# Side-chain preferences of a minibinder against protein-L-isoaspartate O-methyltransferase

The starting design is a helical minibinder of 64 residues, modelled with its first and fourth helices against a protein-L-isoaspartate O-methyltransferase from Dikarya. All structures and outcomes are computed rather than measured, with binding judged from the predicted interfaces.

Target sequence: MMKVDRGNYVTIPSDAYFDSPSSIGYDATISAPHMHAHAAENLLPLIKPGARILDVGSGSGYTAAVFYHLTENAKIIGIDHIPELVEFSVKNLRKDGLSPQLDSGEIIMVAADGRKGYPNEAPFDVIHVGAAAPFLPEPLVDQLASPGRMFIPIGDMMQDVWQIDKDGDGNVTKKKLFGVRYVPLTDAPART

Starting design: NRLMRALERYFSSNPKYRDRFRELKRKYGPAEETLEAMKRSSWEKMSPPFQLVLEIALRRAREQ

Structure prediction before any mutation:
């Protein structure tokens, strides 16, 4: 049975993860595996036992699984606006042996508008955004813990990845890391 | 380091890896050497997300 849909999402029955349309890997000078490594290593200083992590544009569930393995006793919320990708991510996570974490609610995968974050489980020590936003979403900054860090690509045609830090006093700073090309966070279904 | 200890706990508690990890721990001892040996012997059994985390942990250990 063919599961490929023209431009919105890809359903592949396999044991391997793959990046969703809301991930990078199509046009950057850095391949998708290297980009995930950059994100994980950038966020690692904020990842402590019991860390609360929001993964926006969660796609195949790959990045949620990375954060789980990086973190002791994490609480992870993955959000993607495409319901079929959310279902796909759950299947992948179960194949990865993370059914107990899904069943317990340590990992929650949600079909929703990721620009609004997930207020019911906020604040988050770490926010990772795997799809481009045209502007920094204020709800995500509001939902950052003090201290907390967000890794987010921002822009339209030319995008940059930003490190957004909230310190222990609630002060927000922003640091441009590097240029990239991501699929848009909540735009119409991808055509690639 | 905390990431290395988390990986050791994961390998020692997961039935898929536990016997191999125990064997390599006895042979090599220190966490870094044991995890390097786990990578060499079991890489293809690991999920892609876990492979990334193991590489991050080992790279950071070598740079410390």
């Amino acid at each position: 049975m063919m599961k490929v849909d023209r431009g919105n999402y890809v359903t592949i029955p396999s044991d391997a993860y793959f990046d969703s349309p809301s991930s990078i890997g199509y046009d950057a000078t850095i391949s998708a595996p290297h980009m995930h490594a950059h994100a994980a290593e950038n966020l690692l200083p904020l990842i402590k036992p019991g860390a609360r992590i929001l993964d926006v544009g969660s796609g195949s569930g790959y990045t949620a699984a990375v954060f789980y393995h990086l973190t002791e006793n994490a609480k992870i919320i993955g959000i993607d606006h495409i319901p079929e990708l959310v279902e796909f991510s759950v299947k992948n996570l179960r194949k990865d042996g993370l059914s107990p974490q899904l069943d317990s609610g340590e990992i929650i995968m949600v079909a929703a508008d990721g620009r609004k974050g997930y207020p019911n489980e906020a604040p988050f020590d770490v926010i990772h955004v795997g799809a481009a936003a045209p502007f920094l979403p204020e709800p995500l900054v509001d939902q950052l813990a003090s201290p907390g860090r967000m890794f987010i690509p921002i822009g339209d045609m030319m995008q940059d990845v930003w490190q957004i830090d909230k310190d222990g006093d609630g002060n927000v700073t922003k640091k441009k890391l590097f240029g990239v090309r991501y699929v848009p966070l909540t735009d119409a279904p991808a055509r690639t | 380091n905390r990431l290395m200890r988390a990986l050791e706990r994961y390998f020692s508690s997961n039935p898929k890896y536990r016997d191999r990890f125990r064997e390599l721990k006895r042979k090599y001892g220190p966490a870094e050497e044991t995890l390097e040996a786990m990578k060499r012997s079991s890489w293809e059994k690991m999920s892609p997300p876990f492979q990334l985390v193991l590489e991050i942990a080992l790279r950071r250990a070598r740079e410390q």

Helix 4 of the binder lays P48, P49, F50, L52 and V53 across a largely nonpolar surface that includes target A37, Y62, A65, V66, H69 and L70. Further along, binder I56 and R59 meet target E41, and binder R60 lies against target L44. Helix 1 reaches target H69, L70 and E72, while S47, in the binder loop before helix 4, hydrogen-bonds to target D96. Each design is made from, and compared with, the reference, meaning the best design up to that point. Substitutions always refer to the binder.

## Helix 4 and its flanking contacts

The first design combines R9H and P49W. In the reference, binder R9 forms a salt bridge with target E72, and binder P49 nestles among target Y17, Y62, A65 and V66. Predicted binding after these substitutions deteriorates sharply, and the binder can no longer be placed reliably. Tryptophan is plausibly too large for the site that proline occupies, although its effect cannot be separated from that of R9H.

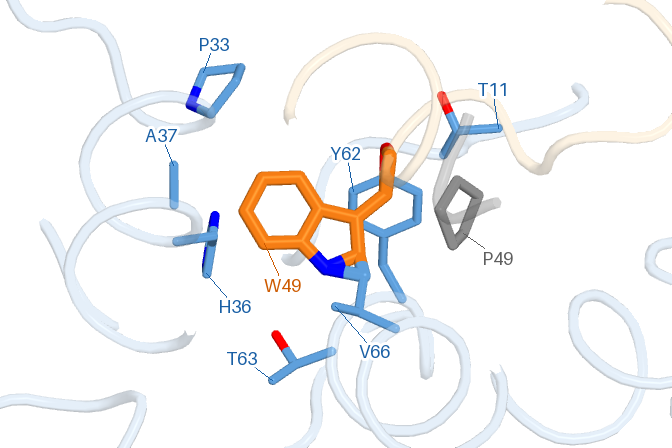
P49W near target H36, Y62 and V66, with the old side chain in gray, the new one in orange and target residues in blue. Here and below, any dashes link polar atoms that lie close in one sampled model; the text counts only contacts that most of the models share.

F50H replaces a phenylalanine that rests against target H69. Following this substitution, the modelled complex shows impaired binding. The histidine still touches target H69 and adds a hydrogen bond to it, but binder Y10 loses its contact with that same residue. The new bond may not repay the lost packing and the cost of taking a polar ring out of water.

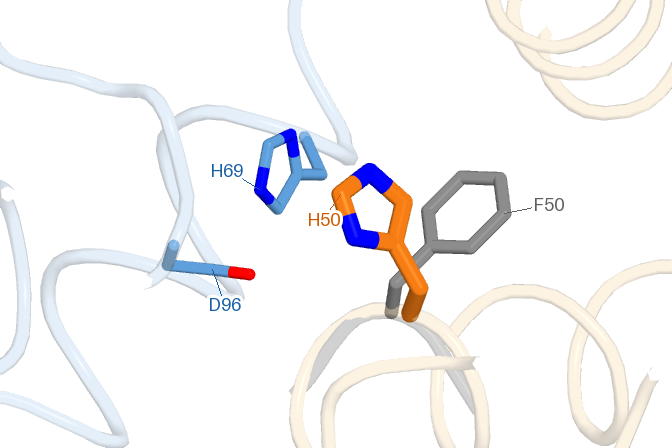
F50H beside target H69 and D96.

The next design pairs R2L with L52Y. Binder R2 touches the target's own P49, while binder L52 sits among target H36, A37, Y62 and V66. Predicted engagement of the target wanes greatly, leaving no dependable model of the complex. A long, rigid tyrosine may fit poorly where leucine does, though R2L could also contribute.

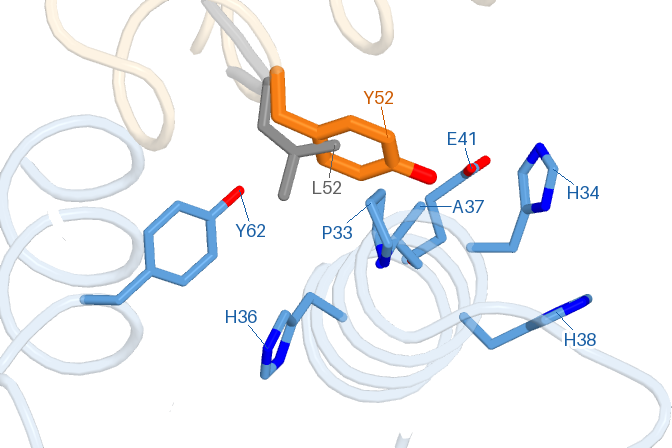
L52Y laid onto the earlier design's pose, near target H36, A37, E41 and Y62.

S47F and R59L alter polar residues at either end of helix 4: the serine bonded to target D96 and the arginine paired with target E41. With both, the computed association seems to deteriorate severely. The binder's position becomes uncertain. Neither new side chain can supply the polar interaction of the old one, so either substitution could be responsible.

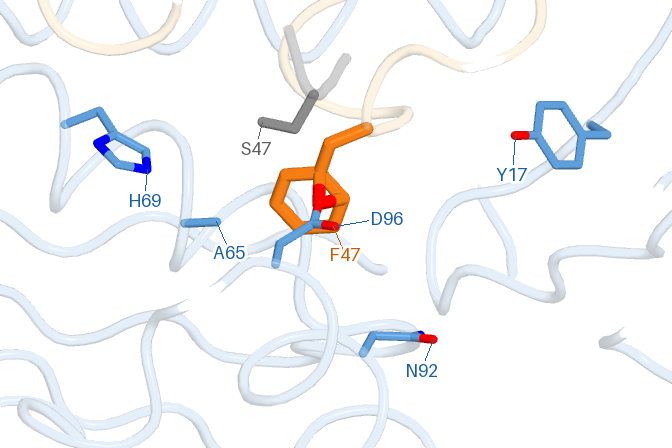
S47F near target Y17, H69 and D96.

F50D and L52G change the ring lying against target H69 and the leucine beside target H36, A37, Y62 and V66. Of the reference and this variant, the better predicted binder is by far the reference. No well-defined complex emerges. Aspartate puts a charge where a nonpolar ring was, and glycine removes a side chain while loosening the helix, so both are plausible liabilities.

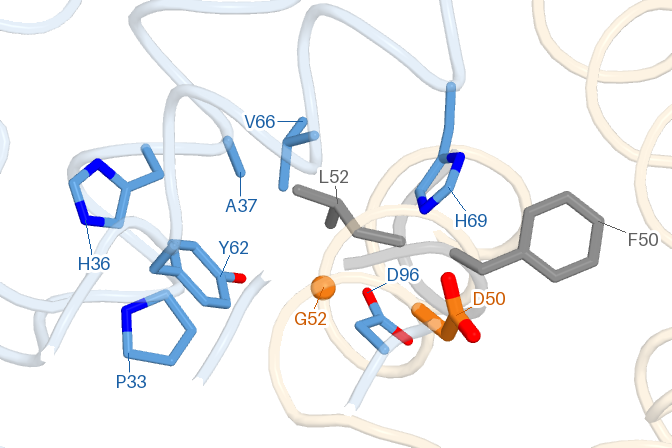
L52G and F50D with target H36, A37, Y62, V66 and H69.

## Helix 1 and the target loop at E72

A6I changes an alanine of helix 1 that has no lasting contact with the target. The prediction classes this substitution as strongly affinity-enhancing. Isoleucine reaches target T71 and E72, and binder S47 now fits closely against target D96. The larger nonpolar side chain probably fills a space that alanine leaves open between helix 1 and the target loop. A6I is carried forward, and this design becomes the reference.

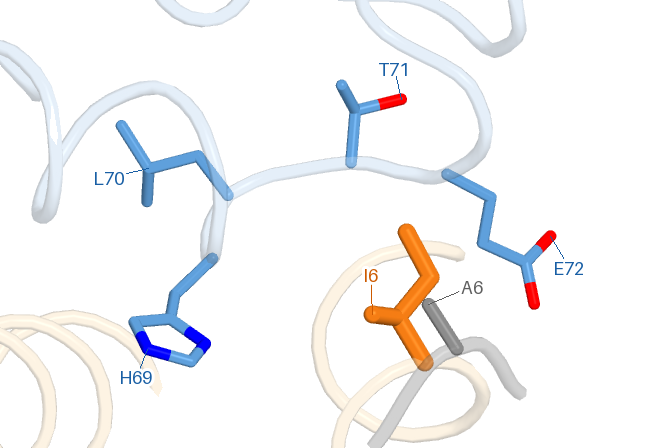
A6I beside target H69, L70, T71 and E72.

R9H now appears alone, replacing the arginine that forms a salt bridge with target E72. Predicted binding after this substitution deteriorates. Histidine only grazes the glutamate, presumably because it is shorter than arginine and mostly uncharged. The reference keeps R9.

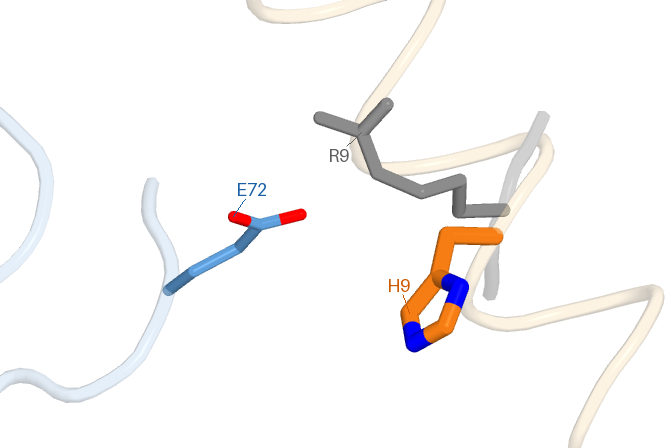
R9H and target E72.

## Along helix 4, from target Y62 to L44

L52Y returns together with I56W. The leucine touches target H36, A37, Y62 and V66, and the isoleucine touches target E41. Following these substitutions, the modelled complex shows greatly impaired binding. Tryptophan spreads over target A40, E41, L44 and L70 and hydrogen-bonds to E41, while tyrosine keeps the leucine's partners except Y62. Binder P48 also leaves target Y62, and binder R59 loses its salt bridge. The bulky pair appears to make its new contacts at the expense of more useful ones.

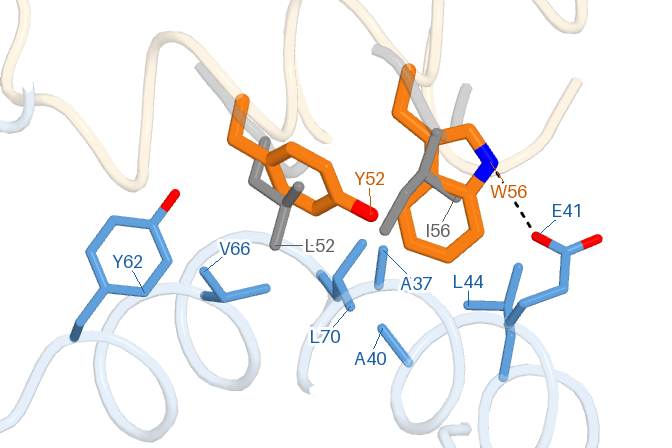
L52Y and I56W among target A37, E41, L44, Y62 and L70.

P48Y and F50N replace residues that lean on target Y62 and H69, respectively. Predicted engagement falls steeply, and no trustworthy placement is found. Proline suits the first turn of a helix and takes up little room, whereas tyrosine may crowd the target. Asparagine, like histidine and aspartate earlier, may be too polar for position 50. The design does not distinguish these explanations.

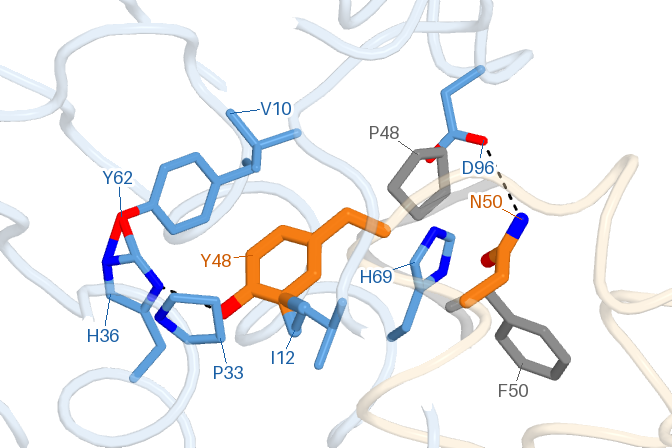
P48Y and F50N near target H36, Y62, H69 and D96.

R60K exchanges the arginine lying along target L44 for another long, basic residue. With it, the computed association seems to hold. Lysine keeps the contact with target L44, although binder S47 sits less snugly against target D96. Either side chain probably offers the leucine an adequate aliphatic stem. The reference is unchanged.

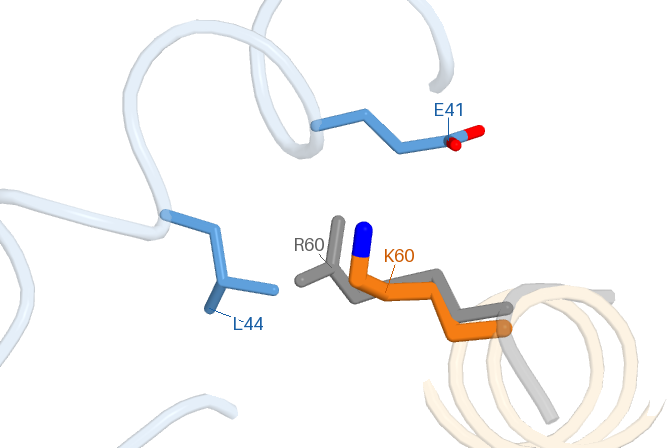
R60K beside target E41 and L44.

R9K and I56R alter the salt-bridge partner of target E72 and the isoleucine against target E41. Between this variant and the reference, the prediction favors the reference by a wide margin. The variant has no reliable bound arrangement, so contacts cannot explain the result. Offering a positive charge near each glutamate is evidently not sufficient.

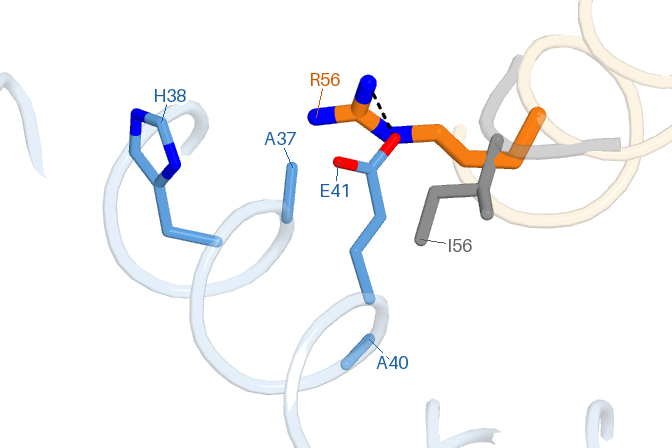
I56R near target A37, H38, A40 and E41.

V53W is combined with E55V. Binder V53 is seated against target V66, H69 and L70, whereas binder E55 makes no persistent contact. The pair is classed as strongly affinity-reducing in the prediction, and the binding geometry is left unresolved. Tryptophan probably overfills the valine's site, although the loss of a charged residue at position 55 may also matter.

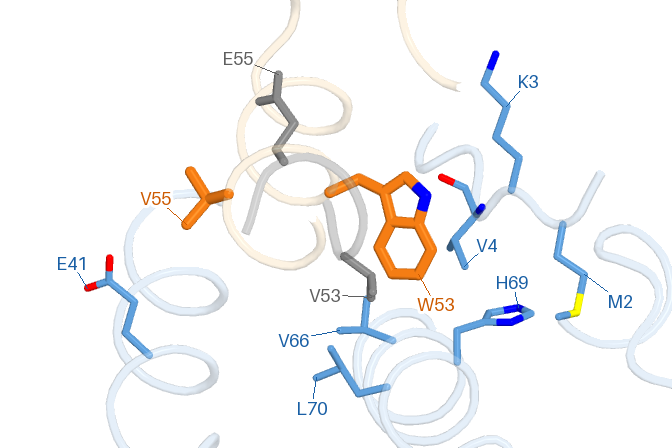
V53W and E55V with target E41, V66, H69 and L70.

R59H replaces the arginine that forms a salt bridge with target E41. Modelled binding after this substitution weakens. Histidine scarcely reaches the glutamate, echoing R9H and suggesting that both sites need length as well as positive charge.

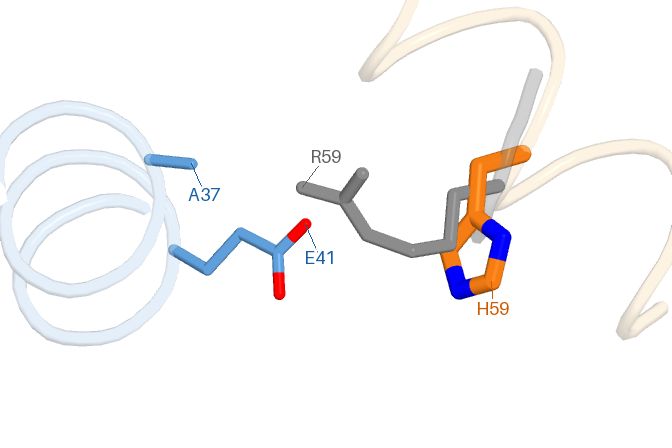
R59H beside target A37 and E41.

## The surface around target V66 and H69

P30S and F50L change a loop proline with no stable target contact and the phenylalanine against target H69. Following these substitutions, the predicted complex shows improved binding. Leucine retains the contact with target H69, serine makes no lasting contact, and binder S47 loses its close packing with target D96 while keeping the hydrogen bond. Leucine may fit better while remaining nonpolar, or serine may relax the loop, but the contacts do not settle which. Both substitutions join A6I in the new reference.

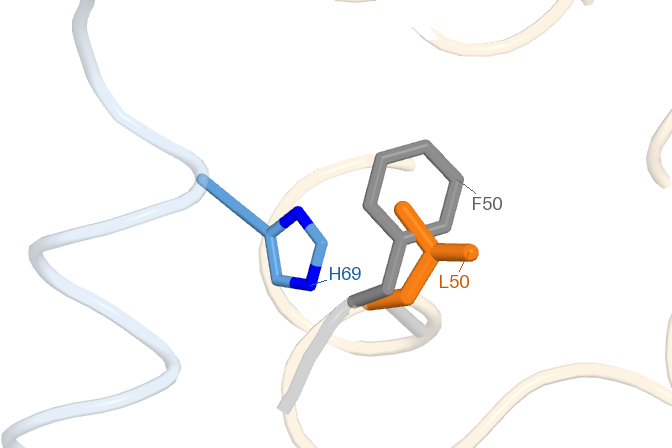
F50L and target H69.

P49A trims the binder proline, which in this reference touches target Y9, Y62, A65 and V66. Predicted engagement persists essentially unchanged. Alanine keeps these partners apart from Y9, and binder S47 again settles against target D96. A compact side chain seems sufficient here, which is consistent with crowding in the earlier design containing P49W. The reference retains proline.

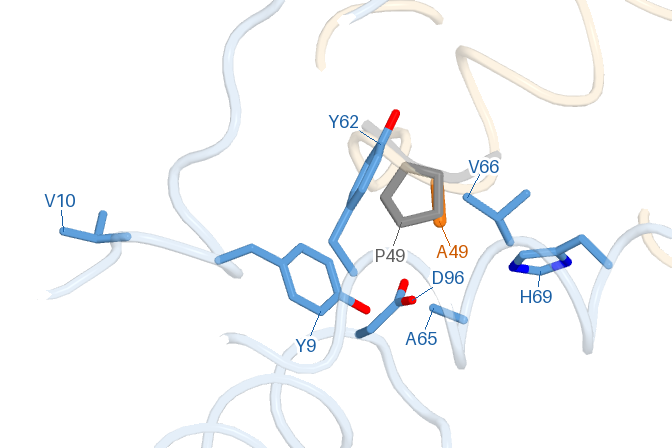
P49A among target Y9, Y62, A65 and V66.

L50V and V53I are both exchanges between aliphatic residues. The leucine touches target H69, and the valine touches target V66, H69 and L70. With this pair, the computed association seems to deteriorate greatly. Both positions keep their partners, yet binder L3 parts from target L70, and binder I6 from target T71 and E72. Small changes of shape on helix 4 may therefore disturb the seating of helix 1, although neither substitution is isolated.

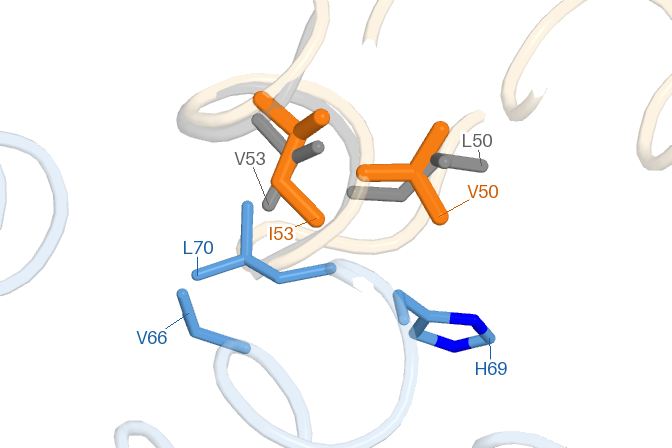
V53I and L50V with target V66, H69 and L70.

## The periphery of helices 1 and 2

S13R and R22E change residues in helices 1 and 2, neither of which consistently touches the target. Of the two designs, the reference is much the better predicted binder. The new side chains also lack lasting target contacts, but the binder shifts. Its R2 and R9 gain hydrogen bonds to the backbone of target L70 and H69, respectively, while its L3 and I6 lose their hold on target L70, T71 and E72. Altered charge interactions within the binder might cause the movement, though the contacts do not reveal its origin.

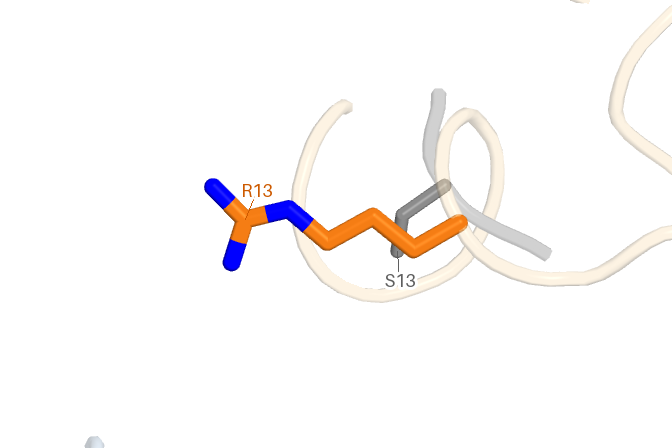
S13R, with no target residue close enough to be drawn.

## The interface as a whole

The best design overall carries A6I, P30S and F50L. It is predicted to bind far better than the starting design, and its interface is modelled with confidence.

Final design: NRLMRILERYFSSNPKYRDRFRELKRKYGSAEETLEAMKRSSWEKMSPPLQLVLEIALRRAREQ

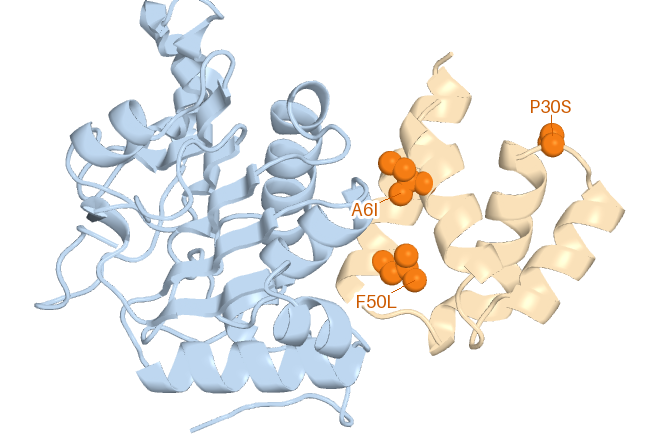
The final complex, with the target in pale blue, the binder in pale orange and side chains that differ from the start as orange spheres.

The predictions favor a binder whose helix 4 presents small and medium nonpolar side chains to the target helices. Binder P48 meets target Y62, proline or alanine serves at position 49, L52 and V53 cover the surface around target V66, and I56 lies against target A37 and E41. Position 50 suits leucine or phenylalanine against target H69, with leucine favored in the company of P30S. On helix 1, isoleucine at position 6 gives the clearest individual gain, and together with binder L3 and Y10 it covers the target from H69 to E72.

Around this core, the predictions favor arginine at binder positions 9 and 59 for salt bridges to target E72 and E41, retain serine at 47 for target D96, and accept arginine or lysine at 60. They disfavor histidine at 9, 50 and 59. Designs with paired substitutions also counsel against large aromatics at 47, 48, 49, 52, 53 and 56, against charge or glycine in the nonpolar face, and against even conservative or distant changes that unseat helix 1. In these models, added hydrogen bonds do not make up for the loss of established packing.